# Design review: a minibinder against a Rothia SCP orthologue domain

The target is a bacterial SCP orthologue domain-containing protein from Rothia, and the sequence used may cover just one domain of it.

Target sequence: MSVRRRVSEADGAAAFAQVRQVFDTVLSGEKPLISAENRDDIEQSFARLPRSARATAVRYALEELATLAPGNSVEVRVPPYGVTQCIAGPRHTRGTPPSVVETNGFIWCALAAGALTWDDASASGLLTASGERSNLSRYFPLF

Starting design, a 72-residue minibinder: GMSYEEFLEKAKEILYDYVKKYGLDPNYSPDDLFDDIIYMVTYYYPQYENDEELKKKVKKELLKFLKVIINQ

Structure prediction before any mutation:
């Protein structure tokens, strides 16, 4: 299997289960997703999770995406926790990333869990995506 | 070129100097910072052919990383 997996399945699943509990009211509700009205409250609940759980969950999701869509054409950055490459395509030239996606850990976990759609996050400025292959909506939710 | 361990030590030096100058977010422990830096350095180390390009890329990403943990 891929040497690129650094988060064990057990650690990743346990951390992401804690993250999913933050989103339970949104995911189990009739039709609410994260919106401008509820985002701050949910983000505060995310911030109260242990740091190790947040970091592990972010990395687990990054590594899942890289497994589902392997490649070097898009770099996904989630500071301060991690970064990965994904999506098949031409190798970028030395020192020049071809396409970039960037967001924070809260938004990243929300996308991975399905509590926020890619289209809403992009339209609301909650993630930035540049370059031709940077629309990753078809891979979400990851879990 | 630079070994992984030499590269990691340089990344730690940049981090220590920056934290010493600006202070760390009180909700953020030094162990958390080491964990984050190891993850980022392990991603970047195998991707670049020479030390100068690698140094520039890692320095740029570390500065973005540090801004996030100071402004929180």
């Amino acid at each position: 299997m891929s040497v690129r997996r650094r988060v064990s399945e057990a650690d990743g699943a346990a951390a992401f289960a804690q993250v999913r509990q933050v989103f339970d009211t949104v995911l189990s509700g009739e039709k609410p997703l994260i919106s401008a009205e509820n985002r701050d409250d949910i983000e505060q609940s995310f911030a109260r999770l242990p740091r190790s759980a947040r970091a592990t969950a972010v990395r687990y999701a990054l590594e899942e995406l890289a497994t589902l869509a392997p490649g070097n054409s898009v770099e996904v950055r989630v500071p301060p926790y991690g970064v990965t490459q994904c999506i098949a395509g031409p190798r970028h030239t030395r020192g020049t990333p071809p396409s970039v996606v960037e967001t924070n850990g809260f938004i990243w976990c929300a996308l991975a869990a399905g509590a926020l759609t890619w289209d809403d996050a992009s339209a609301s400025g909650l993630l930035t995506a540049s370059g031709e292959r940077s629309n990753l909506s078809r891979y979400f939710p990851l879990f | 070129g630079m070994s992984y361990e030499e590269f990691l030590e340089k990344a730690k030096e940049i981090l220590y100097d920056y934290v010493k100058k600006y202070g760390l977010d009180p909700n953020y422990s030094p162990d958390d910072l080491f964990d984050d830096i190891i993850y980022m350095v392990t991603y970047y180390y195998p991707q670049y052919e020479n030390d100068e390009e690698l140094k520039k890329k890692v320095k740029k990403e570390l500065l973005k990383f540090l801004k996030v943990i100071i402004n929180q």

The site on the target centres on a loop and strand running from Pro79 through Gly82 and Val83 to Gln85. Around them lie charged residues, including Arg51 and Arg59 in helices, Arg6 in a loop, and Glu75 and Arg77 in a strand. All structures and binding effects described here are computed rather than measured. Each variant is built on the best design so far, called the reference, and compared with it.

## 1. S29P

S29P is predicted to impair binding severely. Binder Ser29 sits in a loop with no lasting target contact, yet the variant cannot be placed reliably on the target. Contacts do not explain this, and the starting design remains the reference.

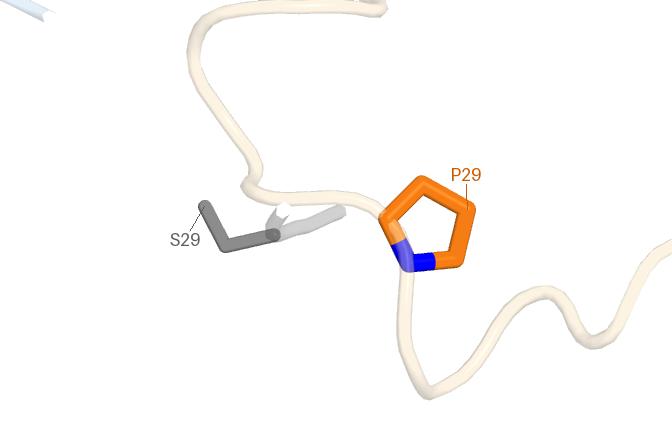
S29P laid onto the reference pose, with the old side chain gray and the new one orange; target residues, blue in close-ups, are too distant to appear here. Dashes in these pictures mark polar contacts in a single prediction; the text follows the consensus of the predictions, so the two can differ.

## 2. Y39I and Q47Y

The predicted outcome of Y39I with Q47Y is a large loss of binding. In binder helix 2, Tyr39 rests against target Arg6, Arg59 and Gly82, with a backbone hydrogen bond to Arg6 and a hydrogen bond to Glu63. Binder loop residue Gln47 only grazes target Gln85. The variant has no trustworthy pose and is dropped. Losing the aromatic ring is the likelier cause, though the substitutions are not separated.

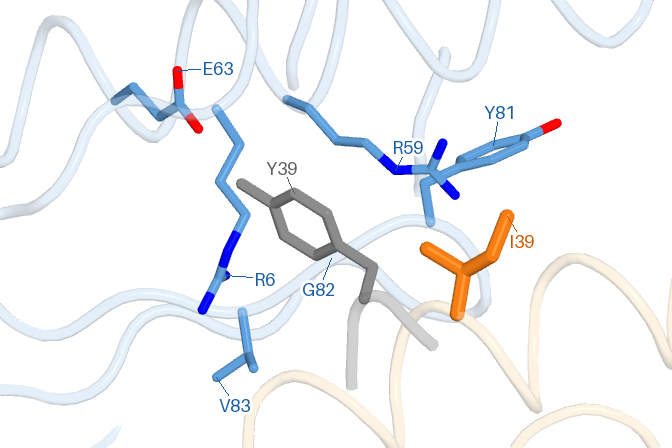
Y39I beside target Arg6, Arg59, Glu63 and Gly82.

## 3. Y39Q and E53A

With Y39Q and E53A, predicted affinity worsens. Binder Gln39 still meets target Arg59 but loses Arg6, Glu63 and Gly82. In helix 3, Ala53 settles against target Arg94, which Glu53 only brushed, and binder Asp51 gains a salt bridge to that arginine. However, binder Glu61 nears the like-charged target Glu75, and binder Met40 leaves Gly82. Glutamine seems a poor replacement for a ring that can lie against arginines, but the blame may be shared. Neither substitution is kept.

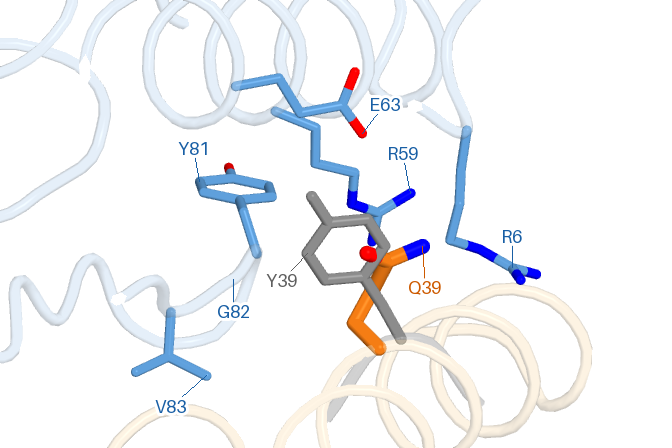
Y39Q beside target Arg6, Arg59, Glu63 and Gly82.

## 4. K64V and V68F

Relative to the reference, K64V with V68F makes the modelled interaction far weaker. In binder helix 3, Lys64 lies near the like-charged target Arg77, and Val68 skims target Pro79 and Pro80. Removing a repulsion should help in principle, but no dependable complex emerges. Phenylalanine may crowd the prolines, or valine may weaken the helix. The pair is discarded.

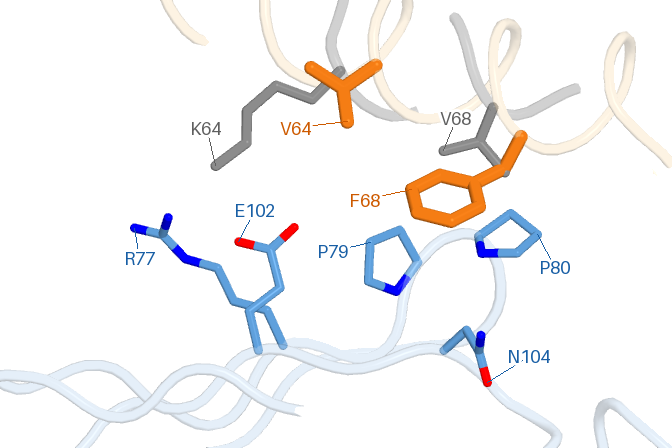
K64V and V68F near target Arg77, Pro79 and Pro80.

## 5. Y43I

Against the target, Y43I makes for a worse predicted binder. Tyr43, in binder helix 2, covers target Glu75, Val83, Thr84 and Gln85, hydrogen bonding to Glu75 and Gln85. Isoleucine reaches only target Arg6 and Val83, and binder Tyr39 loses its backbone hydrogen bond to Arg6. This strand surface appears to need a broad aromatic side chain, so Tyr43 stays.

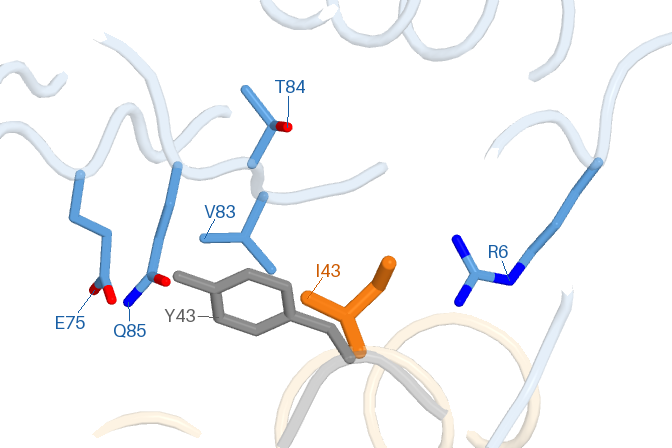
Y43I with target Arg6, Glu75, Val83, Thr84 and Gln85.

## 6. D35A and K57R

D35A with K57R leaves the design a much weaker binder in the prediction. Alanine removes the salt bridge from Asp35, in binder helix 2, to target Arg59, while Lys57 in helix 3 has no stable contact to lose. The lost charge is a plausible cause, but the variant's placement is uncertain and neither change is tested alone. The reference stands.

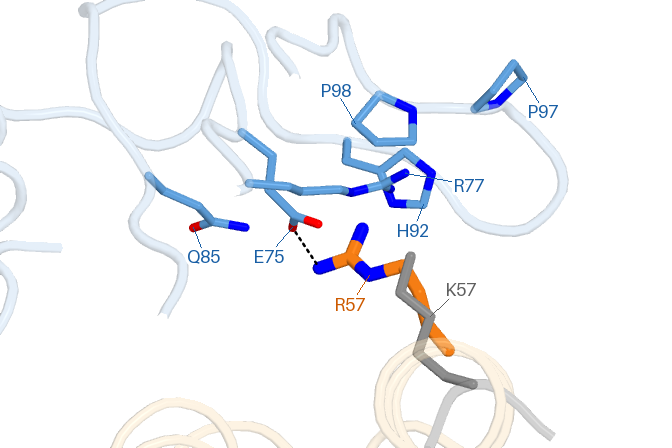
K57R with target Glu75, Arg77, Gln85 and His92.

## 7. Y44F and E53M

Y44F with E53M is expected to impair binding. Binder Tyr44, in helix 2, lightly touches target Glu75 and Val83, as binder Glu53 does target Arg94. Neither replacement holds a target contact. The tyrosine hydroxyl or the acidic charge may matter more than such faint contacts suggest, and both original residues stay.

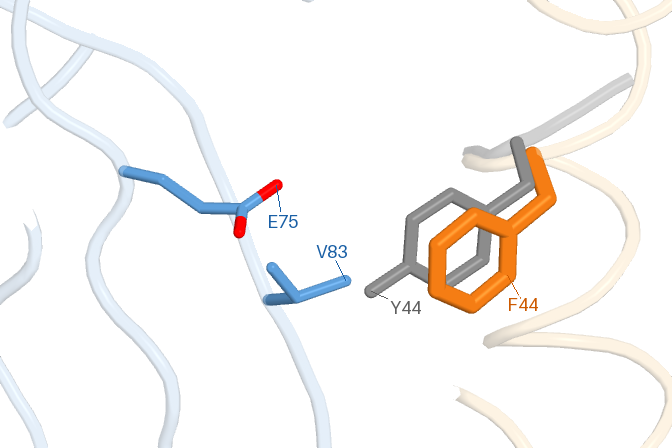
Y44F beside target Glu75 and Val83.

## 8. E53D

The computed outcome of E53D is no real change in binding. The shorter acid in binder helix 3 gives up a marginal contact with target Arg94, while binder Phe65 picks up target Gly82. That touch on Arg94 seems dispensable, at least with the charge preserved. The reference keeps Glu53.

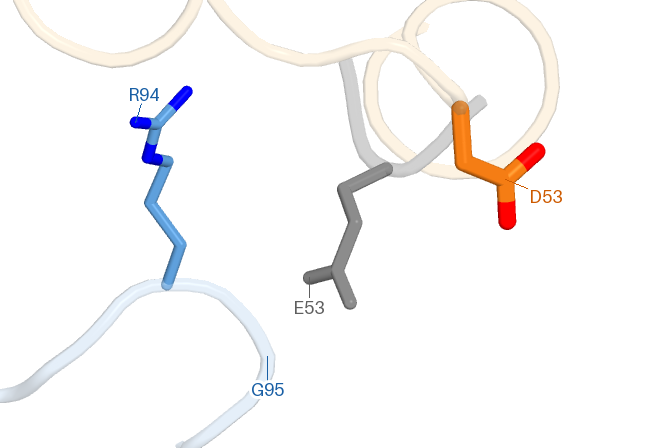
E53D near target Arg94 and Gly95.

## 9. D36Y

With D36Y, modelled affinity worsens. Asp36, in binder helix 2, forms salt bridges with target Arg51 and Arg59 and lies against Pro80. Tyrosine instead contacts target Pro79, Pro80 and Gly82, and the binder shifts. New contacts appear, including a hydrogen bond from binder Tyr22 to target Glu102, while binder Tyr39 loses its bond to target Glu63. The gains apparently cannot replace an acid between the arginines, and Asp36 is retained.

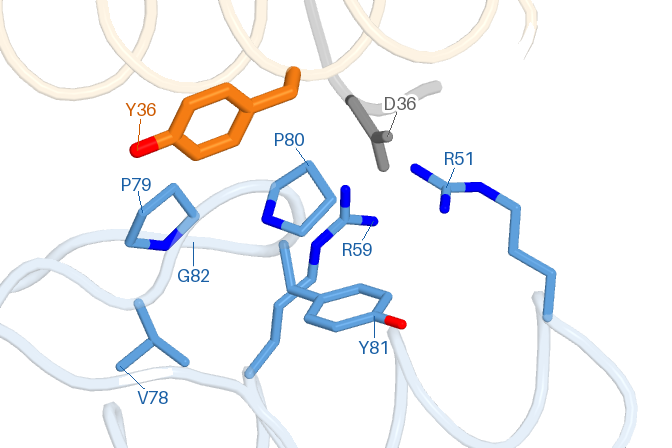
D36Y among target Arg51, Arg59, Pro79, Pro80 and Gly82.

## 10. M40H and F65I

Relative to the reference, M40H with F65I makes the predicted interaction stronger. In binder helix 2, His40 lies on target Gly82 and Val83 as methionine did, while in helix 3, Ile65 gives up phenylalanine's contact with target Pro80. Binder Tyr18 now reaches target Pro79 and binder Glu49 reaches target Arg6, although binder Tyr39 loses Glu63 and Gly82. A smaller residue at 65 may let the helices settle differently, but this variant cannot apportion credit. It becomes the reference.

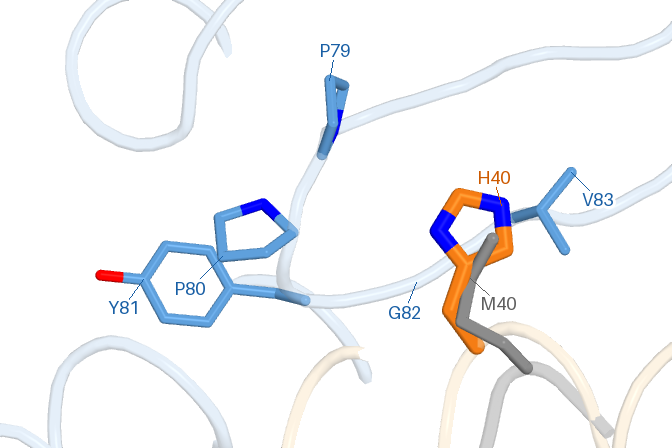
M40H against target Pro79, Pro80, Gly82 and Val83.

## 11. S29P

On the new reference, S29P makes for an essentially unchanged predicted binder. Neither serine nor proline in this binder loop holds on to the target. The contrast with the first variant suggests that tolerance of proline depends on the rest of the binder, though contacts do not show why. Ser29 stays.

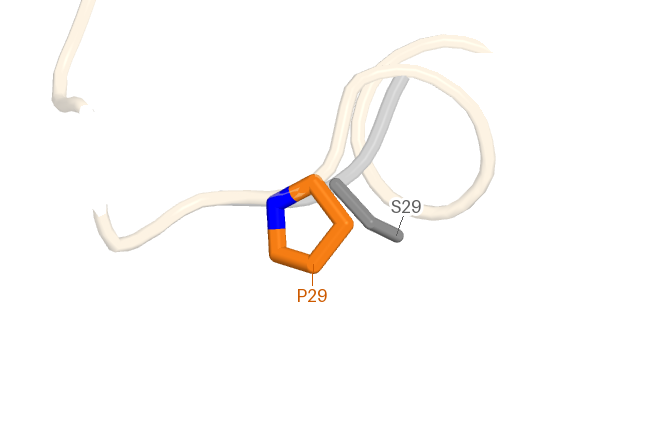
S29P, with no target residue near enough to draw.

## 12. D17N and L54I

D17N with L54I leaves the design a stronger binder, as modelled. Binder positions 17, in helix 1, and 54, in helix 3, make no persistent target contact before or after, so direct contacts offer no explanation. An effect on the binder's internal packing or charge is possible. Both substitutions pass into the reference.

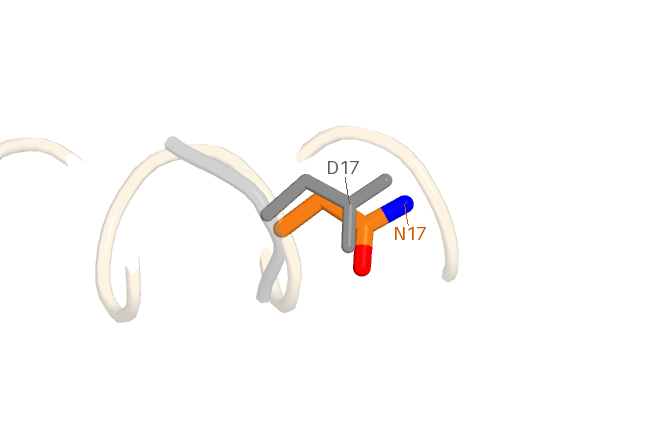
D17N, with no target residue within drawing range.

## 13. Y43W and E49P

Y43W with E49P is predicted to make little difference to binding. Binder Trp43 keeps tyrosine's coverage of target Val83, Thr84 and Gln85, losing a hydrogen bond to the Gln85 backbone and gaining a backbone hydrogen bond to target Arg4. In the binder loop, Pro49 forfeits glutamate's salt bridges to target Arg4 and Arg6, while binder His40 gains contact with target Pro79 and Pro80. Gains and losses may cancel. Another large aromatic looks acceptable at 43, but neither substitution is adopted.

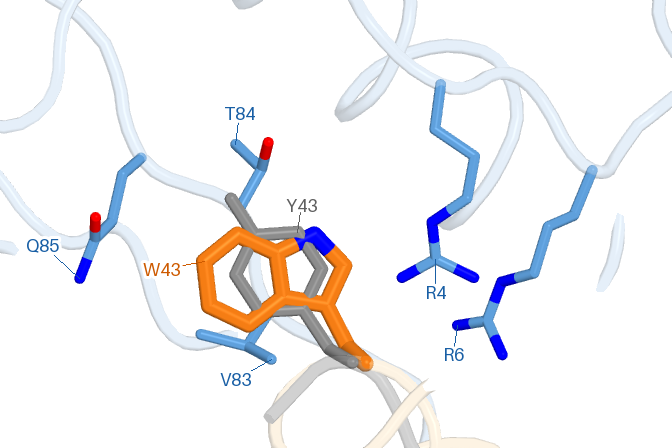
Y43W with target Arg4, Arg6, Val83, Thr84 and Gln85.

## 14. D36N and Y39F

The expected outcome of D36N with Y39F is a loss of binding. Binder Asn36 keeps target Pro80 but loses Tyr81, and a hydrogen bond to target Arg59 replaces the salt bridges to Arg51 and Arg59. Binder Phe39 preserves tyrosine's contacts with target Arg6 and Arg59. This points to the missing charge at 36, without isolating it. The reference is unchanged.

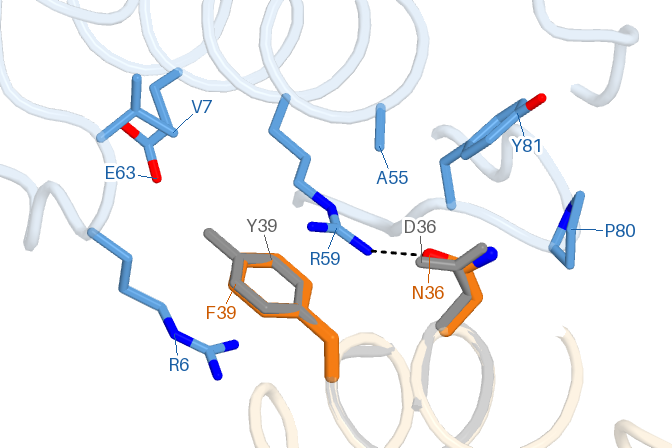
D36N and Y39F near target Arg6, Arg59, Pro80 and Tyr81.

## 15. D32E and Y39H

With D32E and Y39H, computed affinity worsens sharply. In binder helix 2, Glu32 still touches target Arg51 but lacks aspartate's salt bridge to it. Binder His39 keeps the contacts with target Arg6 and Arg59 and even adds a hydrogen bond to Arg59. The longer acid may fit poorly, or the smaller ring may cover the arginines less well, though the contacts hardly explain so large a loss. Both are set aside.

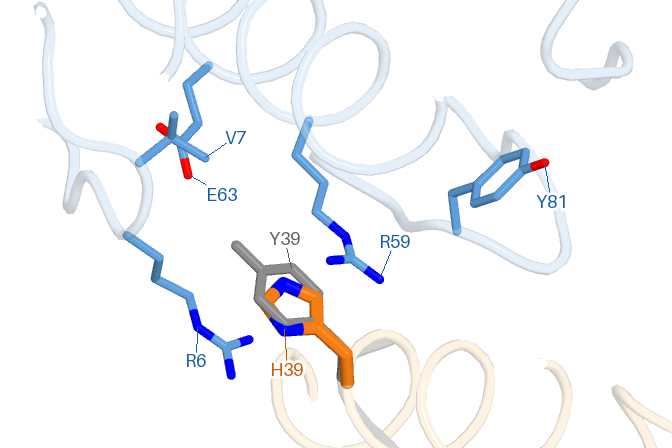
Y39H beside target Arg6, Arg59 and Glu63.

## 16. H40M

Relative to the reference, H40M makes the predicted interaction stronger. The restored binder methionine keeps target Gly82 and Val83 and extends to Pro79 and Pro80. A flexible nonpolar chain probably fits this patch better than histidine, and the substitution is kept. It also hints that F65I drove the gain in variant 10, although the background has since changed.

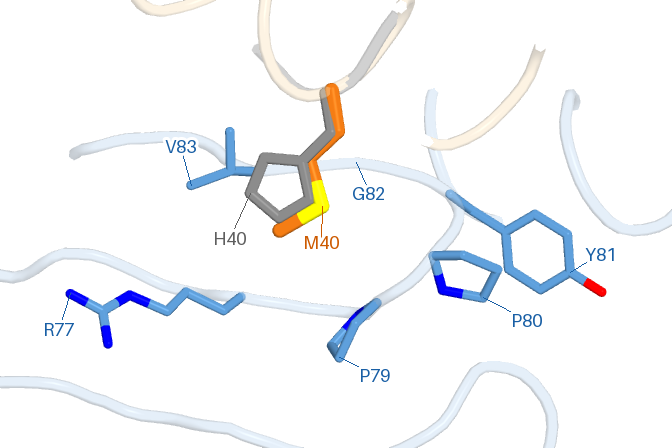
H40M against target Pro79, Pro80, Gly82 and Val83.

## The resulting design and what the predictions favor

The best design is variant 16, which differs from the start by D17N, L54I and F65I. It is predicted to bind far better than the start, with a confidently modelled interface.

Final sequence: GMSYEEFLEKAKEILYNYVKKYGLDPNYSPDDLFDDIIYMVTYYYPQYENDEEIKKKVKKELLKILKVIINQ

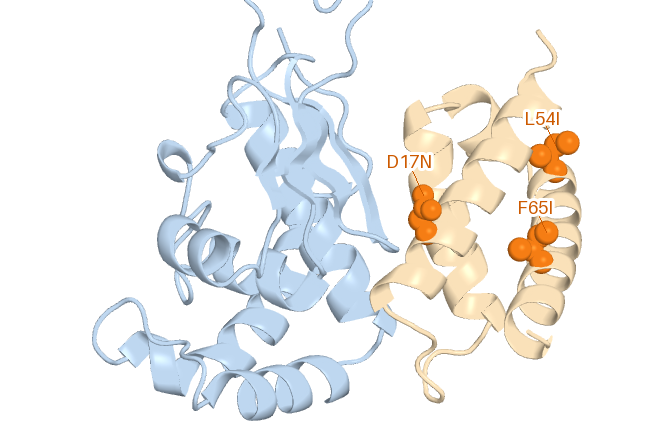
The whole final complex, with the target pale blue, the binder pale orange and the side chains that differ from the start as orange spheres.

The predictions favor an interface carried by binder helix 2, with short acids facing the target's arginines: Asp32 for Arg51, and Asp36 for Arg51 and Arg59. Binder Asp35 may also be worth keeping. Further along, they favor tyrosine at 39 against target Arg6 and Arg59, methionine at 40 over the Pro79 to Val83 patch, and a large aromatic at 43 across target Val83 to Gln85.

At the edges, binder Tyr18, Tyr28 and Leu33 surround target Pro80, and binder Tyr44 hydrogen bonds to target Glu75. Binder Lys21 pairs with target Glu102, and binder Glu49 with target Arg4 and Arg6. The binder's Asn17, Ile54 and Ile65 are worth carrying forward, though any benefit seems indirect and none is tested alone.

The predictions disfavor variants that neutralize binder position 36, put a nonaromatic residue at 39 or 43, or combine D32E with Y39H, K64V with V68F, or Y44F with E53M. Proline at 29 is neutral at best. The favored course is to preserve the acidic, aromatic and nonpolar face of helix 2 and explore modest substitutions in the helices around it.